The binder, an antibody Fv, covered a surface of Rudanella thioredoxin where a short helix lay beside several strands and their connecting loops. Acidic and polar side chains ran along the helix and the loop after it, while the strands presented valines and leucines bordered by charged residues.

The target sequence was: MHPGNSEIQPIRVPAKSTVLLIFMPPDRTDWQRSHLTDWAEAIKQRSAGALRVLKVEQANHPEVVQSFDIRQFPTLVLVQQGTERWRQEGPPNEITMALLDRQLTQ

The starting Fv was: VH: EVQLVQSGAEVKKPGESLRISCKGSGYSSPHYYISWVRQMPGKGLEWMGRIFLDDSVTNYSPSFQGHVTLSADKSISTAYLQWSSLKASDTAIYYCARRPGRTLADFGSWGQGTLVTVSS VL: DIQMTQSPSSLSASVGDRVTITCRASQSISFLLNWYQQKPGKAPKLLIYAANYLHSGVPSRFSGRLSGTDFTLTISSLQPEDFATYYCQQGFSAPRTFGQGTKVEIK

Structure prediction before any mutation:
């Protein structure tokens, strides 16, 4: 509710819940997996709690992979208020964090 | 609007076979899962398993593995739940449910339920 | 299998009351928790998914929160149509599992 005095502002549940889905390469030996894990931690910390991050394994969640029509791995999908707002096929690159920052500021 | 319409109520005796159906409408393709959920009289909800309509690949809850069979006919957008030999303990309402596309929700659409009564 | 424990099993409340229902997962399910409403003789209806996303058409008096493995459903001002049974359900792993339900009754 309250933009106002910064020292008194309560912790609140965001009005718009934002989730980043990272569809992991299914091959466990894929070199991109460790990079994606590190990148996921970096974006999560950079977002200071504004972004919930879920690494999606096809073996554990084939229904999610299919429902989002994922055809390339990795793929990044941003979901806001339950709706897909953005996706990027392929690994995160130099501009990906800037693109996500823009989506998070609405 | 996405709709799931189930077959009508059934009254059966122990040992009889039964197949109930769940027909989807408002979909453009068979690329979705149908789950089946049991609700015994006065009890909560139990996930039984699911089937991918396009290729009929199934996943069963361990509690139902070997007890029921899931199948599908994608040409008519229909999923089936089948027993080869009903028991009195199979008396329940059976729901089908569908995962919406491009969301994190599991069961956004539900059939109306099929009451199966198994008694002598 | 991930167990989902709801509390309370039932409660009595009046129109206008604030109602809170809790659900605890036996292990981490991230934020993949759904809430359903079921009225007698009717199929369940999805209310909330991913812990706090309102499903299309759900009134804003419904809200969800999470902290670790604890999840809450809140109805800010109970309406006559809200008297029903509510279920949580984890969407994190197979088999999918539901809480045992919470019946909200007229006081």
């Amino acid at each position: 509710m309250h933009p106002g005095n910064s020292e008194i502002q309560p912790i609140r549940v965001p009005a718009k819940s934002t989730v980043l889905l990272i569809f992991m390469p299914p091959d466990r030996t894929d070199w991109q997996r460790s990079h994606l894990t590190d990148w996921a931690e970096a974006i999560k910390q950079r977002s200071a709690g504004a972004l919930r991050v879920l690494k999606v394994e096809q073996a554990n969640h084939p229904e999610v992979v299919q429902s989002f029509d994922i055809r390339q791995f990795p793929t990044l999908v941003l979901v806001q208020q339950g709706t897909e707002r953005w996706r990027q096929e392929g690994p995160p690159n130099e501009i990906t964090m800037a693109l996500l920052d823009r989506q998070l500021t609405q | 609007e996405v709709q799931l319409v189930q077959s009508g109520a059934e009254v059966k005796k122990p040992g009889e076979s039964l197949r109930i159906s769940c027909k989807g409408s408002g979909y453009s393709s068979p690329h979705y899962y149908i789950s089946w959920v049991r609700q015994m009289p006065g009890k909560g909800l139990e996930w039984m398993g699911r089937i991918f309509l396009d290729d009929s690949v199934t996943n069963y809850s361990p509690s139902f593995q070997g007890h029921v069979t899931l199948s599908a006919d994608k040409s008519i957008s229909t999923a089936y739940l089948q027993w080869s030999s009903l028991k009195a303990s199979d008396t329940a309402i059976y729901y089908c449910a569908r995962r919406p596309g491009r969301t994190l929700a599991d069961f956004g659409s539900w059939g109306q339920g099929t009451l199966v009564t198994v008694s002598s | 299998d991930i167990q989902m424990t709801q509390s309370p099993s039932s409660l009595s409340a009046s129109v206008g009351d604030r109602v809170t229902i809790t659900c605890r997962a036996s292990q981490s399910i991230s934020f993949l928790l759904n809430w359903y409403q079921q009225k007698p003789g009717k199929a369940p209806k999805l209310l909330i998914y991913a812990a706090n996303y309102l499903h299309s058409g759900v009134p804003s008096r419904f809200s969800g929160r999470l902290s670790g493995t604890d999840f809450t459903l809140t109805i800010s001002s109970l309406q006559p149509e809200d008297f029903a049974t509510y279920y949580c359900q984890q969407g994190f792993s197979a088999p999918r599992t539901f809480g045992q339900g919470t019946k909200v009754e007229i006081k």

Residues were numbered sequentially along each chain, not by an antibody convention. All structures and changes in binding were computed, and none was confirmed by experiment. Each trial was made on the best design so far, the incumbent, and compared with it.

In trial 1, the heavy-chain Arg102Phe variant looked, in prediction, like a worse binder than the starting design. This CDR-H3 arginine had formed salt bridges with target Asp69 and Glu84, rested against Phe68 and shared a backbone hydrogen bond with Ser67. Phenylalanine removed a positive charge near target Arg87, but losing the salt bridges probably cost more. The variant could not be placed reliably on the target.

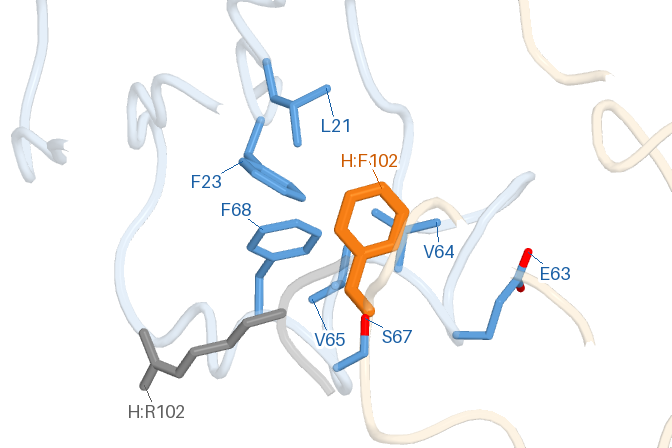
Heavy-chain Arg102Phe is overlaid on the earlier pose, with the old side chain gray, the new one orange and target residues, including Val64, Ser67 and Phe68, blue. Dashes in these pictures mark polar contacts in a single prediction; only those that persist from model to model count as bonds in the text.

In trial 2, heavy-chain Arg99Phe was predicted to render the Fv less potent at binding. Arg99, also in CDR-H3, had lain against Glu63 and Val64 of the target helix and hydrogen-bonded to Ser67. No dependable structure emerged for the variant, but a phenyl ring could supply neither that bond nor a positive charge beside the glutamate, which may explain the loss.

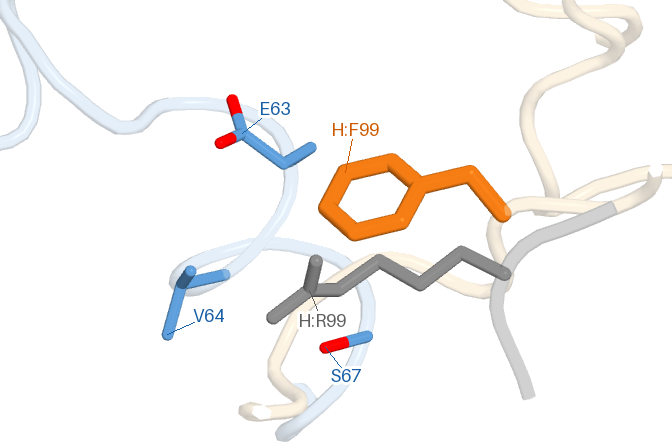
Heavy-chain Arg99Phe is overlaid on the earlier pose beside target Glu63, Val64 and Ser67.

In trial 3, the heavy-chain Leu104Val replacement reduced predicted affinity. This CDR-H3 leucine had reached Val19 and Leu21 on a target strand. Valine kept the hydrophobic character but was shorter and branched nearer the backbone, so it may have fallen short of that patch. Its own contacts remained uncertain.

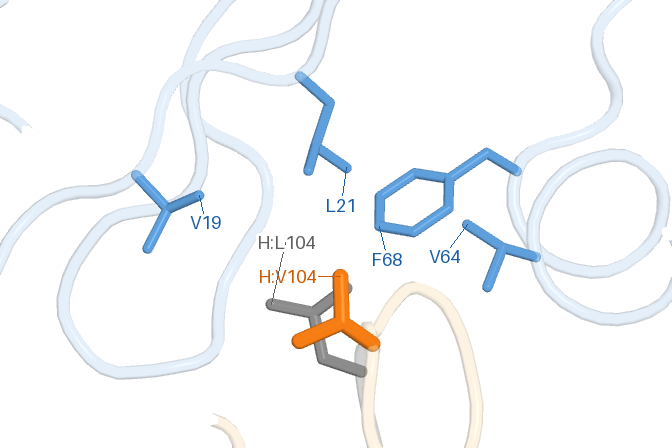
Heavy-chain Leu104Val is shown with target Val19, Leu21, Val64 and Phe68.

In trial 4, with light-chain Phe31Trp, the complex was predicted to form less readily. The CDR-L1 phenylalanine had nestled against target Val19, Arg52 and Leu54. The larger indole may have fitted poorly among these strand residues, although the variant's position was too uncertain to demonstrate a clash.

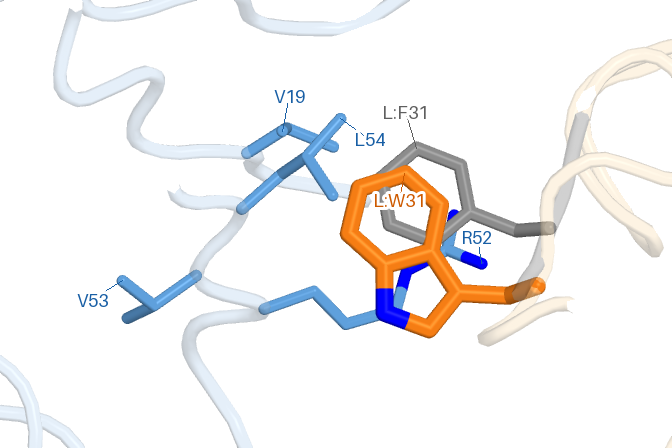
Light-chain Phe31Trp is shown with target Val19, Arg52, Val53 and Leu54.

In trial 5, adding heavy-chain Arg102Tyr was expected to make binding weaker. Tyrosine offered a hydroxyl that phenylalanine lacked, but still no charge to pair with target Asp69 and Glu84. Its contacts could not be established, though the two aromatic replacements together suggested that a neutral ring was a poor substitute for arginine here.

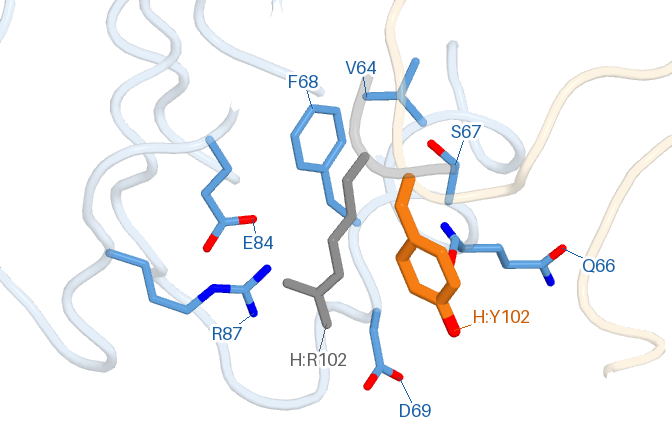
Heavy-chain Arg102Tyr is overlaid on the earlier pose near target Phe68, Asp69, Glu84 and Arg87.

In trial 6, the light-chain Phe31Val variant was modelled as a worse binder than the incumbent. No trustworthy arrangement was obtained, but valine presumably covered less of target Val19, Arg52 and Leu54 than the ring had. With both a larger and a smaller side chain disfavored, this site appeared to depend on size and shape beyond hydrophobicity alone.

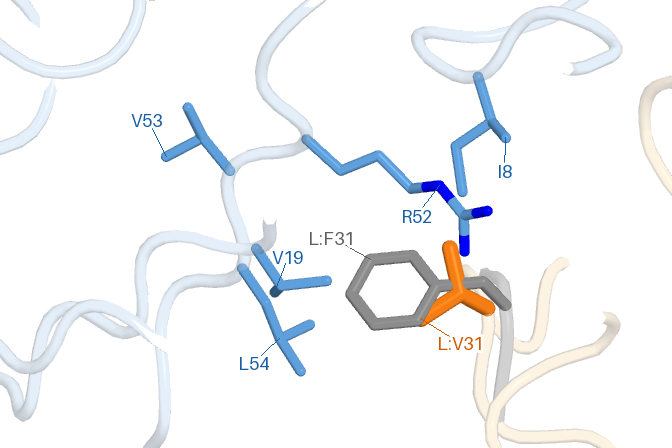
Light-chain Phe31Val is shown with target Ile8, Val19, Arg52 and Leu54.

In trial 7, heavy-chain Arg99Val was computed to leave the Fv a less potent binder. Like phenylalanine, valine could neither hydrogen-bond to target Ser67 through its side chain nor complement Glu63, and its placement was likewise unresolved. Nonpolar residues of quite different sizes had now fared worse, suggesting that the helix preferred a long, polar partner here.

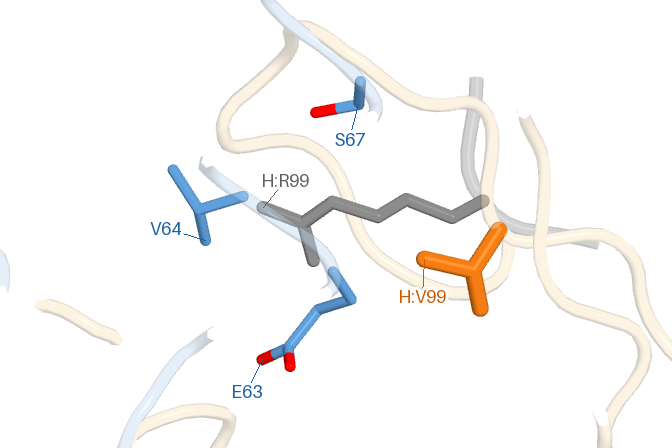
Heavy-chain Arg99Val is overlaid on the earlier pose beside target Glu63, Val64 and Ser67.

In trial 8, the heavy-chain Arg50Tyr/Phe52Val replacements were about neutral with respect to predicted affinity. In CDR-H2, Arg50 had formed a salt bridge with target Glu63, and Phe52 had leaned on target Gln66. The new tyrosine only grazed target Pro62 and Glu63, the valine scarcely reached Gln66, and heavy-chain Arg99 lost its hydrogen bond to target Ser67. The contacts did not explain why these losses were tolerated. The starting design remained the incumbent.

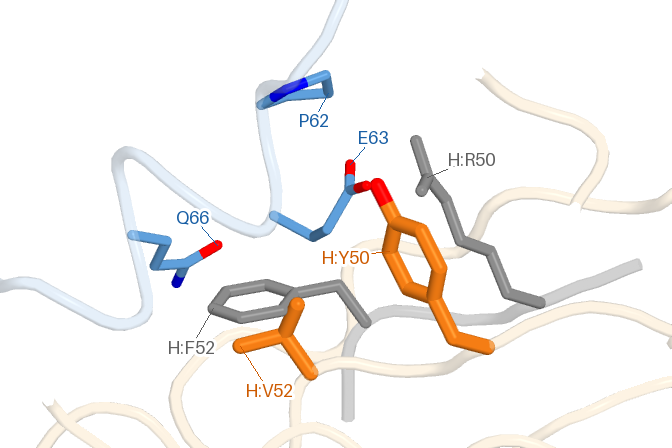
Heavy-chain Arg50Tyr/Phe52Val is shown with target Pro62, Glu63 and Gln66.

In trial 9, upon heavy-chain Phe52Trp/Arg102Lys, the complex was expected to form less readily. Tryptophan enlarged the ring beside target Gln66, while lysine kept the charge facing target Asp69 and Glu84 but gave up arginine's broad, hydrogen-bonding guanidinium group. Either could have been responsible, since neither was tested alone and the variant's contacts were undetermined.

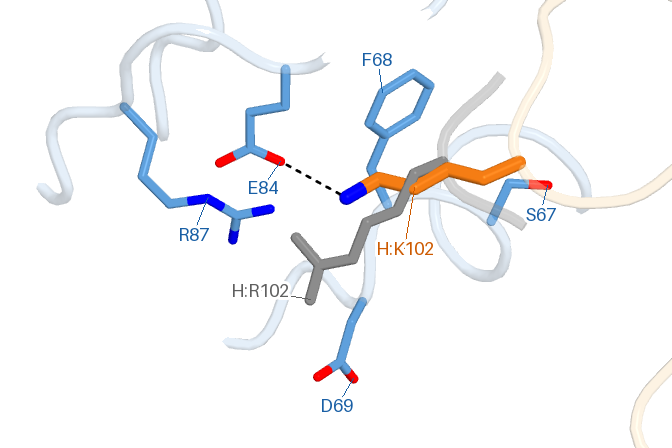
Heavy-chain Arg102Lys is shown with target Ser67, Phe68, Asp69, Glu84 and Arg87.

In trial 10, the heavy-chain Gly101Asp/light-chain Phe92Asn variant looked, in prediction, like a better binder than the incumbent. The replaced residues offered little explanation: Asp101 in CDR-H3 only brushed target Ser67, as glycine had, and Asn92 in CDR-L3 kept the backbone hydrogen bond to target His61. Nearby, however, the backbones of heavy-chain Pro100, Arg102 and Thr103 gained hydrogen bonds to target Ser67. Heavy-chain Arg99 lost its bond to that serine, and heavy-chain Tyr33 lost its packing against target Gln66. CDR-H3 may have settled more favorably on the helix, but neither replacement could be credited separately. Both were carried forward.

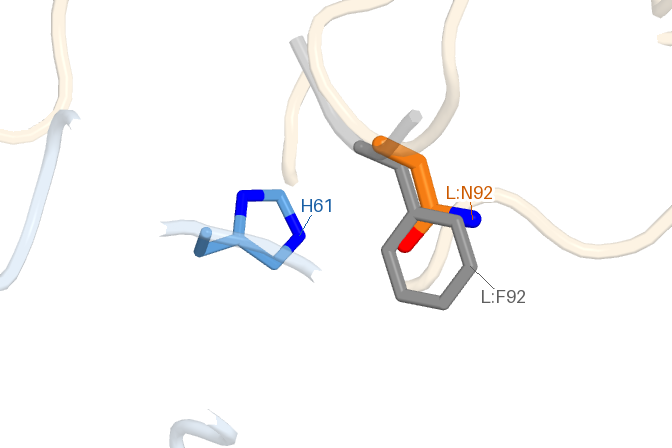
Light-chain Phe92Asn is shown with target His61.

In trial 11, heavy-chain Leu104Phe was predicted to render the Fv far less potent at binding. Where leucine had fitted against target Val19 and Leu21, a rigid, bulkier ring may have been difficult to accommodate, though no reliable model of the complex was available to show this. Together with the valine result, the outcome pointed to a hydrophobic site closely matched to leucine's shape.

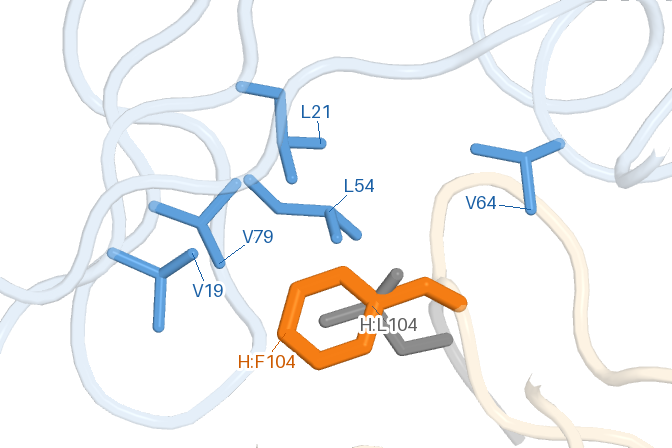
Heavy-chain Leu104Phe is shown with target Val19, Leu21, Leu54, Val64 and Val79.

In trial 12, the heavy-chain Asp101Lys replacement enhanced predicted affinity. Whereas aspartate had made only marginal contact with target Ser67, lysine packed against it, hydrogen-bonded to the backbone of Gln66 and formed a salt bridge with Asp69. Its length and positive charge probably suited this acidic edge.

The Fv also shifted on the target. Heavy-chain Arg99 recovered its hydrogen bond to target Ser67, and heavy-chain Arg102 gained a backbone hydrogen bond with target Glu84 along with the Asp69 salt bridge seen in the starting design. Heavy-chain Tyr33 and Arg99 ceased to pack against target Glu63, as did heavy-chain Phe52 against target Gln66. This variant became the incumbent.

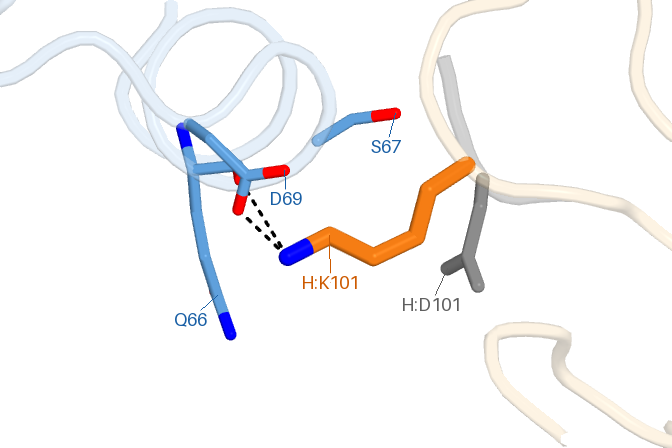
Heavy-chain Asp101Lys is shown with target Gln66, Ser67 and Asp69.

In trial 13, adding heavy-chain Thr103Trp was expected to weaken binding. The CDR-H3 threonine had lightly touched target Ser67, Phe68, Gly82 and Thr83, whereas tryptophan lay firmly against Gly82 and Thr83. The added packing did not account for the outcome, and the indole may simply have been too bulky for this part of the loop.

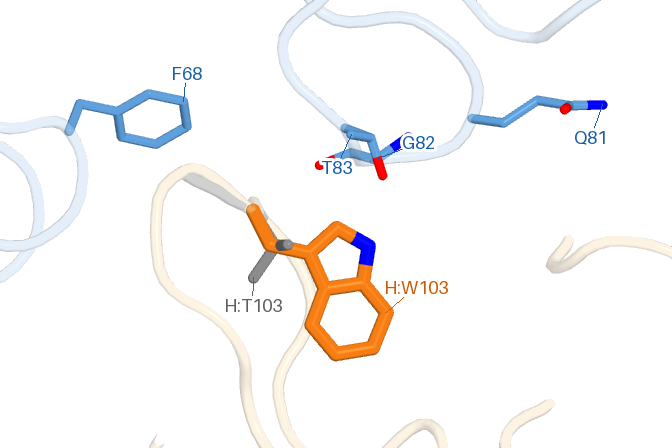
Heavy-chain Thr103Trp is shown with target Phe68, Gln81, Gly82 and Thr83.

In trial 14, with heavy-chain Lys101Gln, the complex was computed to form less readily. Glutamine still lay against target Ser67 but lacked the salt bridge to Asp69 and the hydrogen bond to the Gln66 backbone. Heavy-chain Arg102 also lost a backbone hydrogen bond to target Ser67, while light-chain Tyr53 gained a bond to the backbone of target Thr18. That a long, neutral polar residue fell short supported a role for lysine's charge.

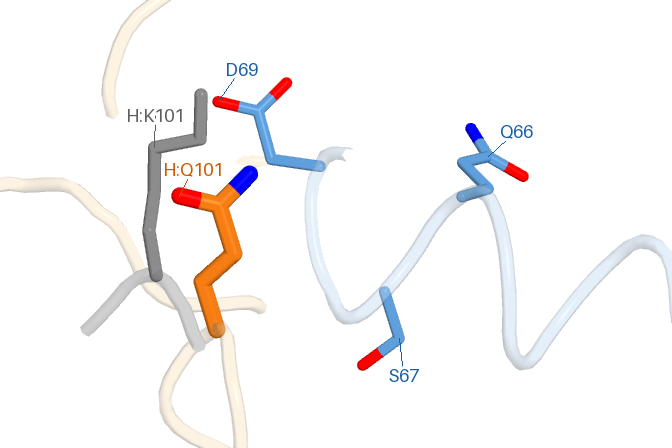
Heavy-chain Lys101Gln is shown with target Gln66, Ser67 and Asp69.

In trial 15, the light-chain Tyr53Phe variant was modelled as neither a better nor a worse binder than the incumbent. Both rings at this CDR-L2 position rested on target Ser17, Val19 and Arg52, so the hydroxyl apparently contributed little in this pose. Tyrosine was retained.

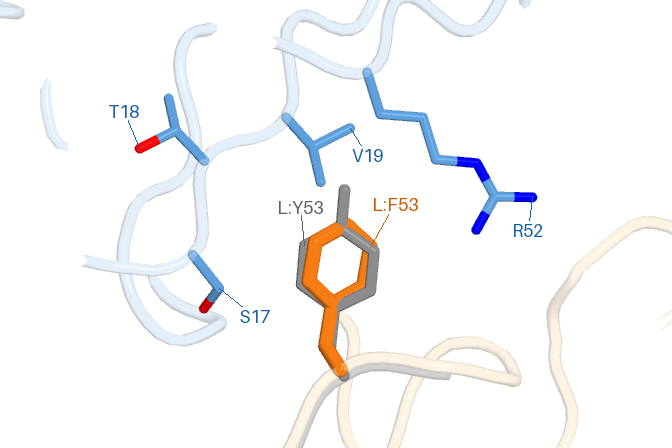
Light-chain Tyr53Phe is shown with target Ser17, Thr18, Val19 and Arg52.

In trial 16, heavy-chain Ala105Ile was predicted to render the Fv more potent at binding. The CDR-H3 alanine had made no persistent contact with the target, whereas isoleucine reached Gly82 in a target loop. Heavy-chain Thr103 gained a hydrogen bond to that glycine's backbone, although heavy-chain Arg102 lost a backbone bond to target Ser67. Having no side chain, the glycine probably left room for a larger aliphatic group to approach closely. The replacement was kept.

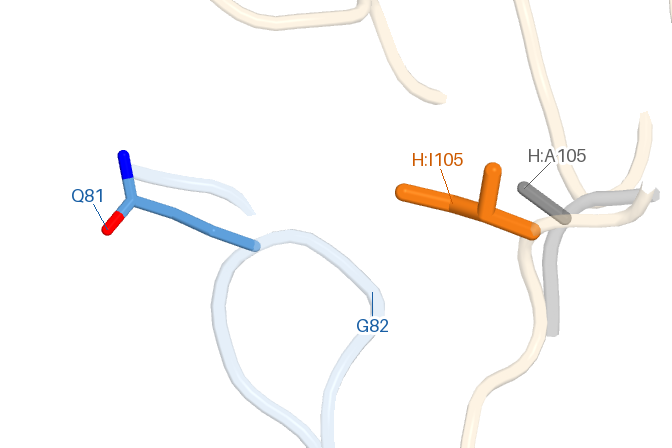
Heavy-chain Ala105Ile is shown with target Gln81 and Gly82.

The best design overall therefore carried heavy-chain Gly101Lys/Ala105Ile and light-chain Phe92Asn, and it was predicted to bind far better than the starting Fv.

Its sequence was: VH: EVQLVQSGAEVKKPGESLRISCKGSGYSSPHYYISWVRQMPGKGLEWMGRIFLDDSVTNYSPSFQGHVTLSADKSISTAYLQWSSLKASDTAIYYCARRPKRTLIDFGSWGQGTLVTVSS VL: DIQMTQSPSSLSASVGDRVTITCRASQSISFLLNWYQQKPGKAPKLLIYAANYLHSGVPSRFSGRLSGTDFTLTISSLQPEDFATYYCQQGNSAPRTFGQGTKVEIK

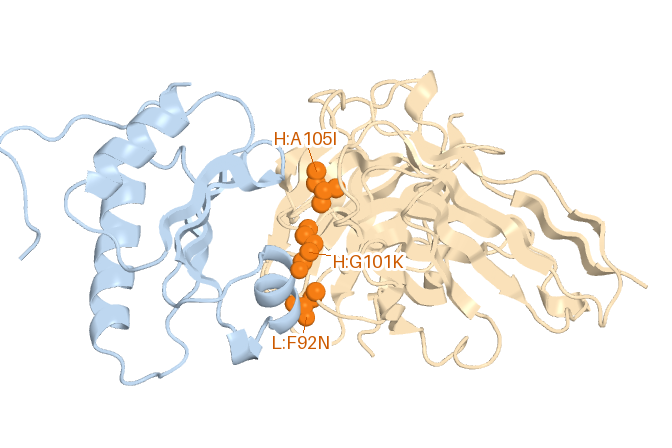
The whole final complex is shown with the target pale blue, the binder pale orange and the side chains that differ from the start as orange spheres.

Taken together, the predictions favored a CDR-H3 that brought long, positively charged side chains to the target's helix and its acidic border. In the final model, heavy-chain Arg99 hydrogen-bonded to target Ser67, heavy-chain Lys101 paired with target Asp69, and heavy-chain Arg102 bridged target Asp69 and Glu84. The rest of the loop called for closely fitted shapes: a small polar threonine at 103 and an isoleucine at 105, both against target Gly82, and a leucine at 104, which finally lay on target Phe68 and Val79.

On the strands, the predictions favored phenylalanine at light-chain 31 and accepted either tyrosine or phenylalanine at light-chain 53. Light-chain Asn92 hydrogen-bonded to target His61, though its contribution was never isolated. Heavy-chain Arg50 and light-chain Arg96 paired with target Glu63, but the former had been replaced alongside heavy-chain Phe52 without evident cost. The changes to avoid were nonpolar or aromatic residues in place of the arginines at heavy-chain 99 and 102, loss of the positive charge at heavy-chain 101, a bulky ring at heavy-chain 103, and either larger or smaller side chains at heavy-chain 104 and light-chain 31.